The surface that the binder covers on its target, a pirin C-terminal domain-containing protein from Gammaproteobacteria, is made mostly of loops. It presents aromatic side chains, flanked by arginines and the start of the chain, to the first and third helices of a 93-residue minibinder. All structures and binding effects described here come from computation, and none has been measured.

Target sequence: MRKTFEFEVKGHNVKITNSWFSGAKLYVNGDLKDTDKTRVARGDVALLATNLGEAGFLQIKPLSTPFTVEMDAYLVVGNNSEHVYSSHKQLNQ

Starting binder sequence: DELEEKEDKLEEMIIKIIKTLAKLRGEKFYKVAEKLFEELIDKMESFGLLKKKGESAIEIVVDNLLAAGISKKEARRLRKIWRKLVRKRLASQ

In silico complex, binder last:
């Protein structure tokens, strides 16, 4: 089933699409930046990633669950990794 | 696009197959699986996707059912049922 995840980070519009046959696709400001066709993702590997320039390095960790997929996004700046988006967890401020 | 629409329809069928089979046990599980696989194969063939996507389809089904708790033995038997049906269908063309 096709699923779409959208969020904003540091002024960039991020969209991720996922389906079983097409895989996962990462878009930033409408431009396709990365793709991944891993069937079963365990939530601990950045299977999609792109550089956001001065804003940092964006990492997406897909998590496969029965019948669906969830997404967690992290923004890496230097030695710091901030959890900036989750489709299935409420994030602390 | 037309390919994405066909893939989305196939994924809807796959979701229903997984949900139906997750509720069944014993020989009824395999009997129902064979019937549902024939229906999926019919649709994939009508879309012209059976050869290209057939193995992906069964692995998606099996991966989700394994996550839902079926055994490796059950998964192997499902793959055998699927491959026999696909082989029979392709041999008749």
């Amino acid at each position: 089933m096709r699923k779409t995840f959208e969020f904003e980070v540091k002024g960039h519009n991020v969209k991720i699409t996922n389906s079983w046959f097409s895989g996962a696709k990462l878009y930033v400001n409408g431009d396709l930046k990365d793709t991944d066709k891993t069937r079963v993702a365990r939530g601990d590997v950045a299977l999609l990633a792109t550089n956001l320039g001065e804003a940092g390095f964006l990492q997406i960790k897909p998590l496969s669950t029965p019948f669906t997929v969830e997404m967690d996004a992290y923004l890496v700046v230097g030695n710091n990794s901030e959890h900036v988006y989750s489709s299935h967890k409420q994030l602390n401020q | 696009d037309e390919l994405e629409e066909k893939e989305d329809k196939l994924e809807e069928m796959i979701i229903k197959i997984i949900k139906t089979l997750a509720k069944l046990r014993g020989e009824k599980f395999y009997k129902v699986a064979e019937k549902l696989f024939e229906e999926l194969i019919d649709k994939m063939e009508s879309f012209g996707l059976l050869k290209k996507k057939g193995e992906s389809a069964i692995e998606i089904v099996v991966d989700n059912l394994l996550a839902a708790g079926i055994s490796k033995k059950e998964a192997r038997r499902l793959r055998k049922i699927w491959r026999k049906l696909v082989r029979k269908r392709l041999a008749s063309q």

In the starting model, the binder's first helix runs past target Met1, Arg2, Trp20, Phe21 and Phe67. Its third helix meets the same aromatic residues and extends to target Arg39 and Val40. Each mutant is made from, and compared with, the reference, meaning the best design up to that point.

The predicted effect of p.Ile15Leu on binding is positive. In the first helix, Ile15 rests against target Met1 and Trp20. Leucine keeps these partners and also reaches target Phe67, while binder Glu12 gains contact with Met1. Moving the side-chain branch one carbon outward seems to fit this hydrophobic surface better. The mutant becomes the reference.

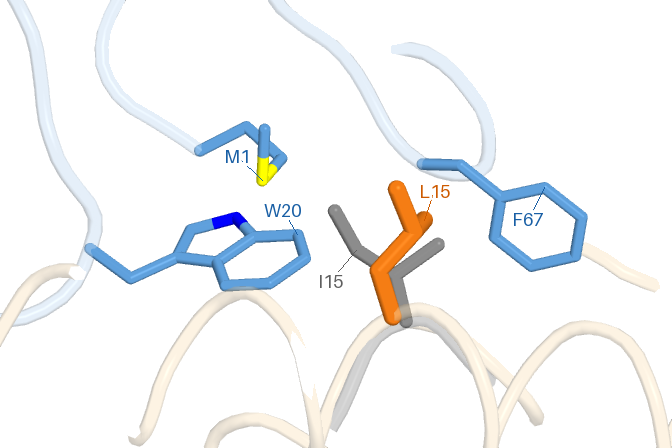
The p.Ile15Leu site, with the old side chain in gray, the new one in orange, and target Met1, Trp20 and Phe67 in blue. Only one of the repeated predictions is pictured each time, with dashes for its possible hydrogen bonds; the text follows the consensus of the predictions, so the two can differ.

With p.Glu11Leu, binding is predicted to worsen greatly. Glu11, also in the first helix, hydrogen-bonds to the backbone of target Met1, Trp20 and Phe21 and touches Ser19. Leucine still lies against Met1, Trp20 and Phe21, but its side chain cannot form hydrogen bonds. Binder Glu7 also loses its bond to target Ser22, and binder Glu12 leaves Met1. The carboxylate appears to be an anchor that hydrophobic contact cannot replace, and it is retained.

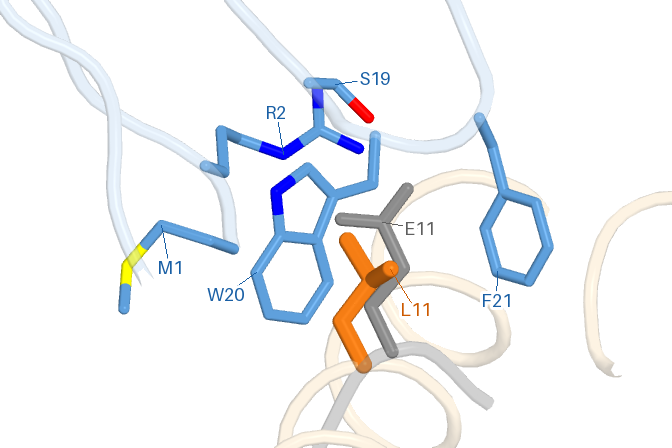
The p.Glu11Leu site with target Met1, Arg2, Ser19, Trp20 and Phe21.

For p.Glu7Ala, the prediction is an impairment. One turn before binder Glu11, Glu7 lies along target Phe21 and hydrogen-bonds to Ser22. Alanine only grazes the ring and has no polar tip, so the loss probably reflects both length and chemistry. Glutamate stays.

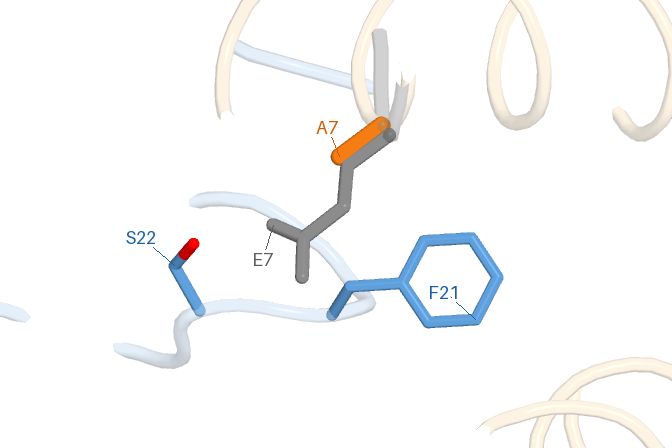
The p.Glu7Ala site with target Phe21 and Ser22.

Swap in p.Ile60Glu and the design is expected to be a far weaker binder. From the third helix, Ile60 sits against the rings of target Trp20 and Phe21. The mutant cannot be placed reliably on the target, so its contacts are unknown. The cost of burying a charge against these rings is a plausible cause, and the edit is discarded.

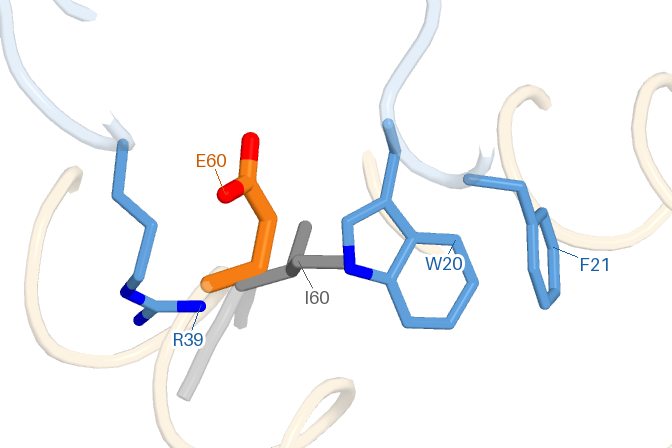
The p.Ile60Glu site with target Trp20, Phe21 and Arg39.

When p.Asp63Pro is introduced, the modelled complex is weaker. Asp63, in the third helix, forms a salt bridge with target Arg39 and touches Val40. Proline merely brushes Val40, and binder Glu59 loses its own salt bridge to Arg39 as well. Removing the charge probably contributes, although proline may also distort the helix. The reference is unchanged.

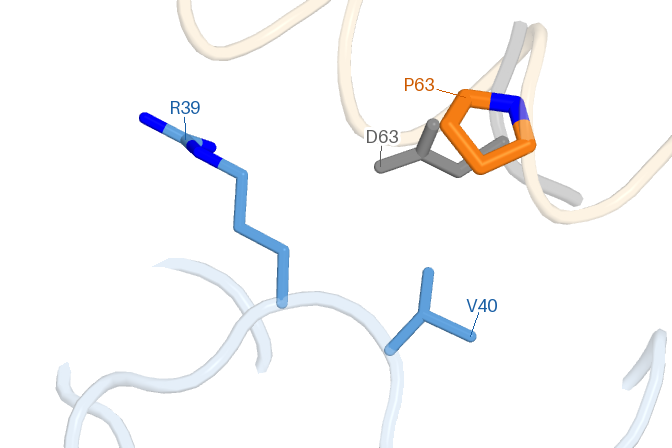
The p.Asp63Pro site with target Arg39 and Val40.

The computed effect of p.Glu11Met + p.Ile60Met on binding is strongly negative. No dependable arrangement of the complex emerges. Methionine cannot reproduce the hydrogen bonds of binder Glu11 to the target backbone, and it may fit target Trp20 and Phe21 less well than Ile60 does. This mutant cannot apportion the damage, and neither edit is kept.

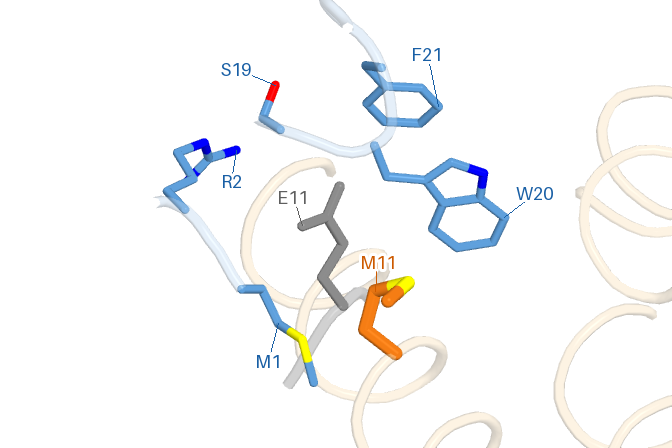
The p.Glu11Met edit with target Met1, Arg2, Ser19, Trp20 and Phe21.

With p.Ile60Val, binding is predicted to hold. Valine, shorter by one carbon, stays against target Trp20 but no longer reaches Phe21. A smaller side chain seems acceptable here when it remains hydrophobic and branched close to the backbone. With no clear gain, the reference keeps isoleucine.

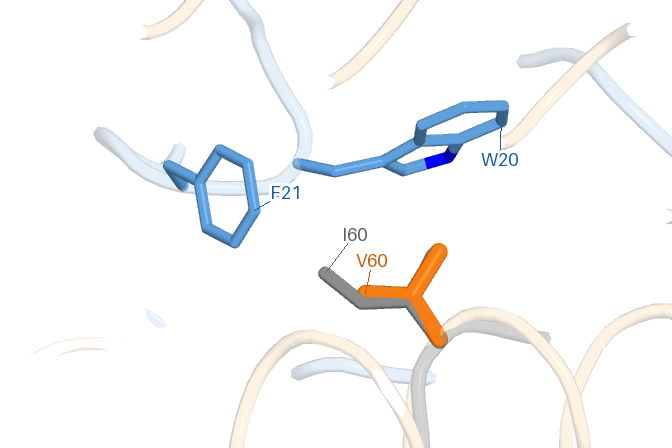
The p.Ile60Val site with target Trp20 and Phe21.

For p.Ser56Arg, the prediction is little or no change. Ser56 touches target Phe21 from the third helix. Arginine preserves that contact, reaches target Lys37, and hydrogen-bonds to the backbone of Trp20, Phe21 and Lys37, while binder Lys19 loses contact with target Phe67. The new bonds may only repay the cost of immobilizing and desolvating a long, charged side chain. Serine is retained.

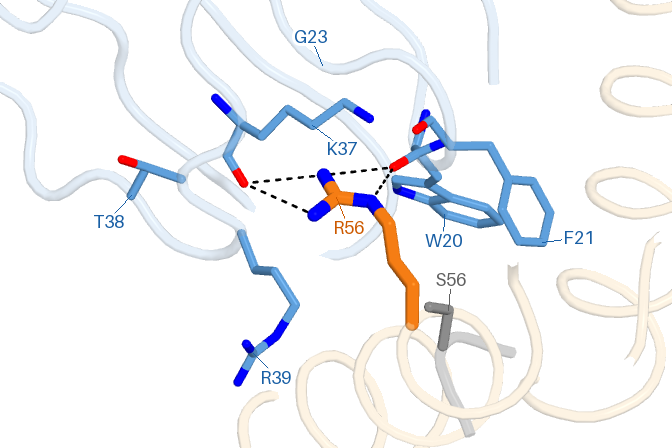
The p.Ser56Arg site with target Trp20, Phe21, Lys37 and nearby residues.

Swap in p.Ile18Leu and the design is expected to be a stronger binder. Ile18, a turn beyond binder Leu15, contacts only target Phe67, whereas leucine spans Phe67 and Trp20. As at position 15, a change of shape without a change of size appears to fill the space between the rings more fully. This mutant is the new reference.

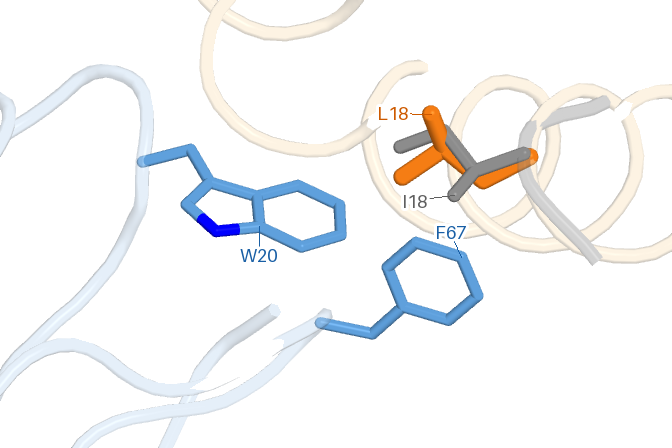
The p.Ile18Leu site with target Trp20 and Phe67.

When p.Asn64Tyr is introduced, the modelled complex is weaker. In the third helix, Asn64 touches target Phe67 and hydrogen-bonds to its backbone. Tyrosine instead lies against target Trp20, Val40 and Pro66 and hydrogen-bonds to Trp20 and the Arg39 backbone. However, binder Glu59 loses its salt bridge and contact with Arg39, and binder Asp63 leaves Val40. The ring may win its contacts by displacing its neighbours, and it is not adopted.

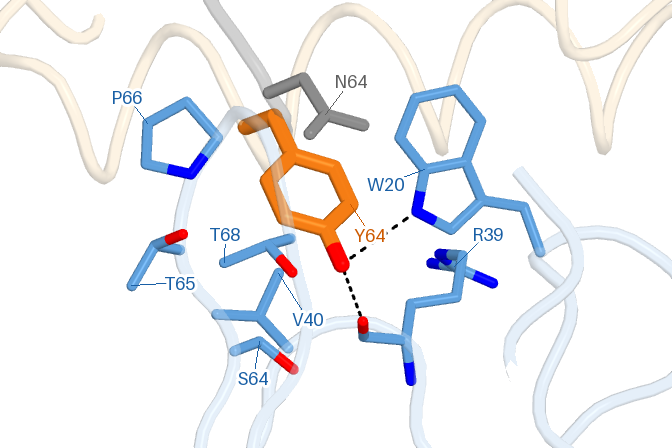
The p.Asn64Tyr site with target Trp20, Arg39, Val40, Pro66 and nearby residues.

The predicted effect of p.Glu11Arg + p.Ile60Asn on binding is strongly negative. The mutant's position on the target is too uncertain for contacts to be assigned. Arginine reverses the charge that faces the target backbone, and asparagine puts a polar amide where isoleucine meets target Trp20 and Phe21. Either could be responsible, and both are dropped.

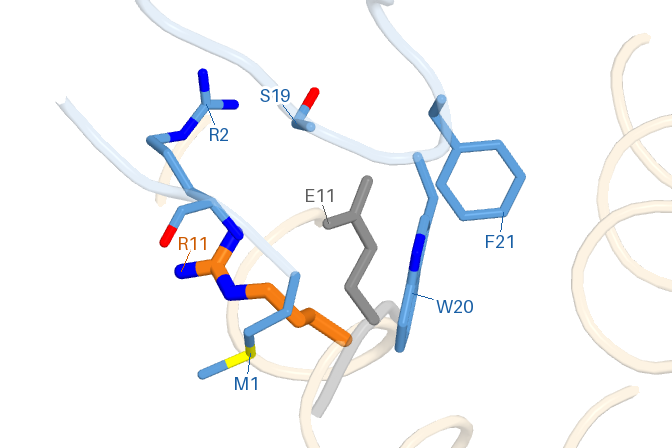
The p.Glu11Arg edit, with the mutant laid onto the earlier design's pose, beside target Met1, Arg2, Ser19, Trp20 and Phe21.

With p.Ala67Met + p.Leu85Lys, binding is predicted to improve. Binder Ala67, in the third helix, touches only target Pro66, while methionine extends across Val40, Ser64, Thr65 and Pro66. Binder Asn64 trades its contact and hydrogen bond with target Phe67 for contact with Pro66, which binder Ala68 also meets. Binder Asp8 settles against target Arg2, and the salt bridge from binder Glu59 to target Arg39 is lost. Position 85, in the fourth helix, makes no persistent target contact with either residue. Methionine's wider coverage is a plausible explanation, but the edits are not tested separately, and both pass into the reference.

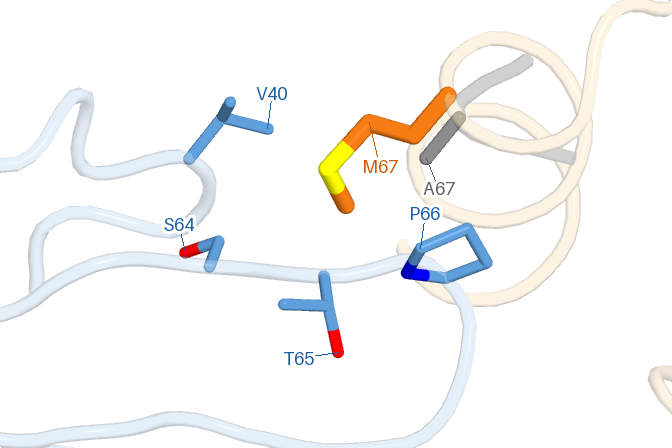
The p.Ala67Met edit with target Val40, Ser64, Thr65 and Pro66.

For p.Leu18Lys, the prediction is a severe impairment. Lysine gives up leucine's contacts with target Trp20 and Phe67 for a hydrogen bond to the Pro66 backbone. Binder Leu15 and Lys19 also lose Phe67, and binder Asp8 no longer lies against target Arg2. The charge seems to unsettle the whole hydrophobic cluster, so leucine stays.

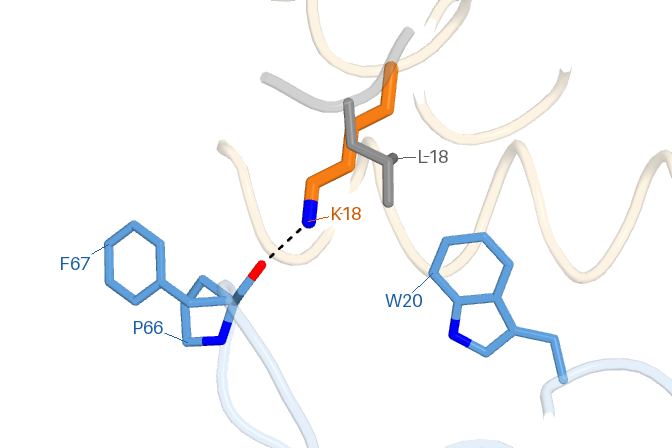
The p.Leu18Lys site with target Trp20, Pro66 and Phe67.

Swap in p.Ile14Trp and the design is expected to be a far weaker binder. Both residues contact target Trp20 and Phe21 from the first helix, so the partners alone do not explain the result. Binder Glu11 gains a hydrogen bond to the target Arg2 backbone, but binder Glu7 loses its bond to Ser22, and binder Asp8 and Ser56 lose close contact with Arg2 and Phe21, respectively. These shifts suggest that the indole is too bulky, and isoleucine is retained.

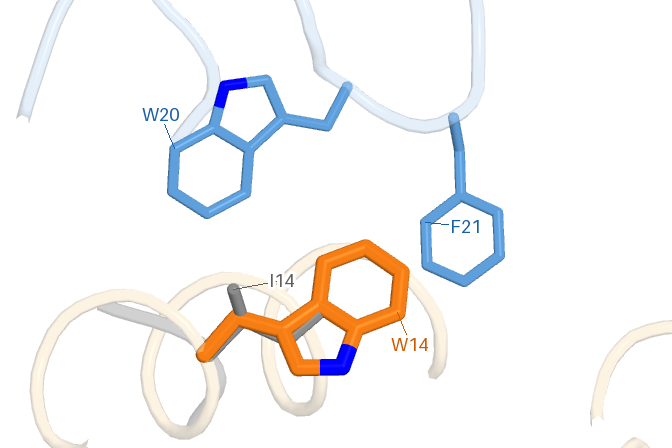
The p.Ile14Trp site with target Trp20 and Phe21.

When p.Met67Tyr is introduced, the modelled complex is much weaker. Tyrosine keeps contact with target Ser64, Thr65 and Pro66 and hydrogen-bonds to the Ser64 backbone, but loses Val40. Binder Asn64 and Ala68 shift from target Pro66 to Phe67. A rigid ring may be unable to follow this surface as flexible methionine does. The edit is not carried forward.

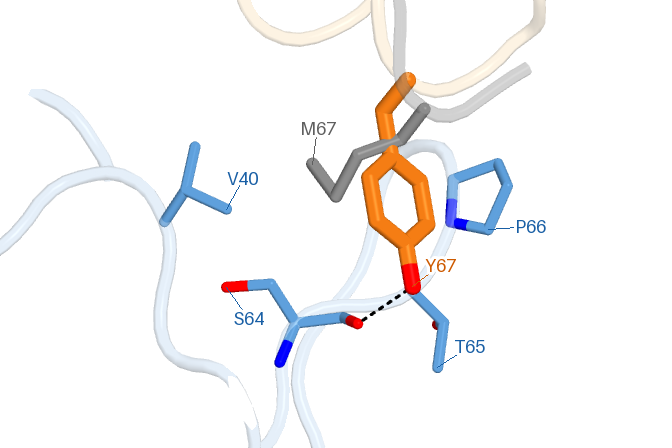
The p.Met67Tyr site with target Val40, Ser64, Thr65 and Pro66.

The computed effect of p.Ile60Met on binding is negative. Methionine still meets target Trp20 and Phe21, but binder Ser56 and Ala57 lose Phe21, and binder Asn64 loses Trp20. Given the tolerance of valine, the longer, unbranched chain probably holds the third helix less snugly against the rings. The reference stands.

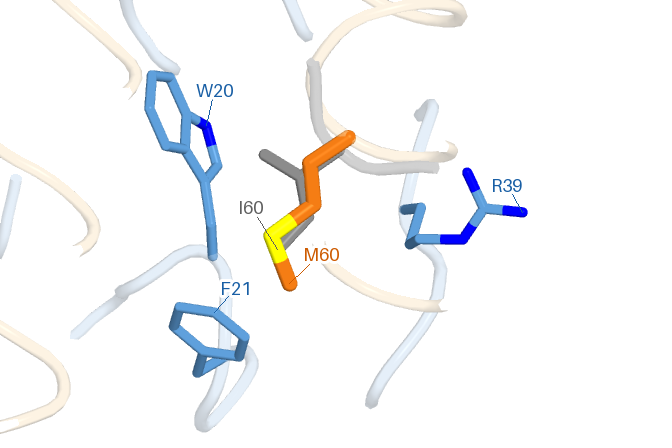
The p.Ile60Met site with target Trp20, Phe21 and Arg39.

The best design overall carries p.Ile15Leu + p.Ile18Leu + p.Ala67Met + p.Leu85Lys. It is predicted to bind far better than the starting design, and its interface is modelled with confidence.

Final binder sequence: DELEEKEDKLEEMILKILKTLAKLRGEKFYKVAEKLFEELIDKMESFGLLKKKGESAIEIVVDNLLMAGISKKEARRLRKIWRKKVRKRLASQ

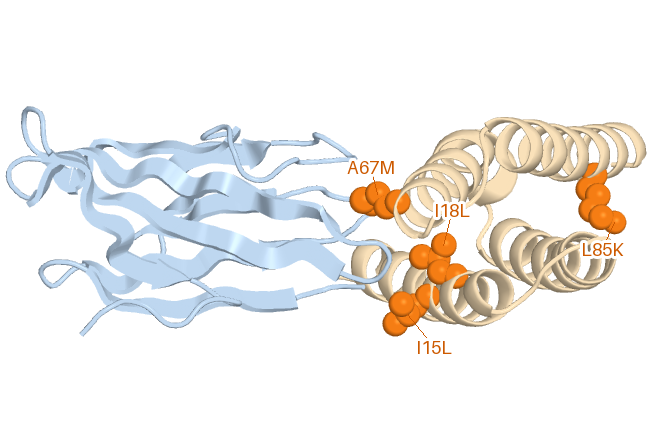
The whole final complex, with the target in pale blue, the binder in pale orange, and side chains that differ from the start as orange spheres.

Against this target, the predictions favor close-fitting aliphatic side chains around its Trp20, Phe21 and Phe67: leucine at binder positions 15 and 18, isoleucine at 14, and isoleucine or valine at 60. They also favor acidic residues beside this core, with binder Glu11 bonding to the target backbone, Glu7 to Ser22, and Asp63 pairing with Arg39. Flexible methionine appears to suit binder position 67, across target Val40 and Ser64 to Pro66, although its gain is seen only together with Lys85. Binder position 56 accepts serine or arginine.

The same predictions argue against removing the carboxylate at binder position 11, truncating Glu7, placing charge at 18 or 60, methionine at 60, proline at 63, or large aromatic rings at 14, 64 or 67. New hydrogen bonds do not by themselves improve predicted binding here, and the favored designs extend hydrophobic contact while keeping the anchoring carboxylates in place.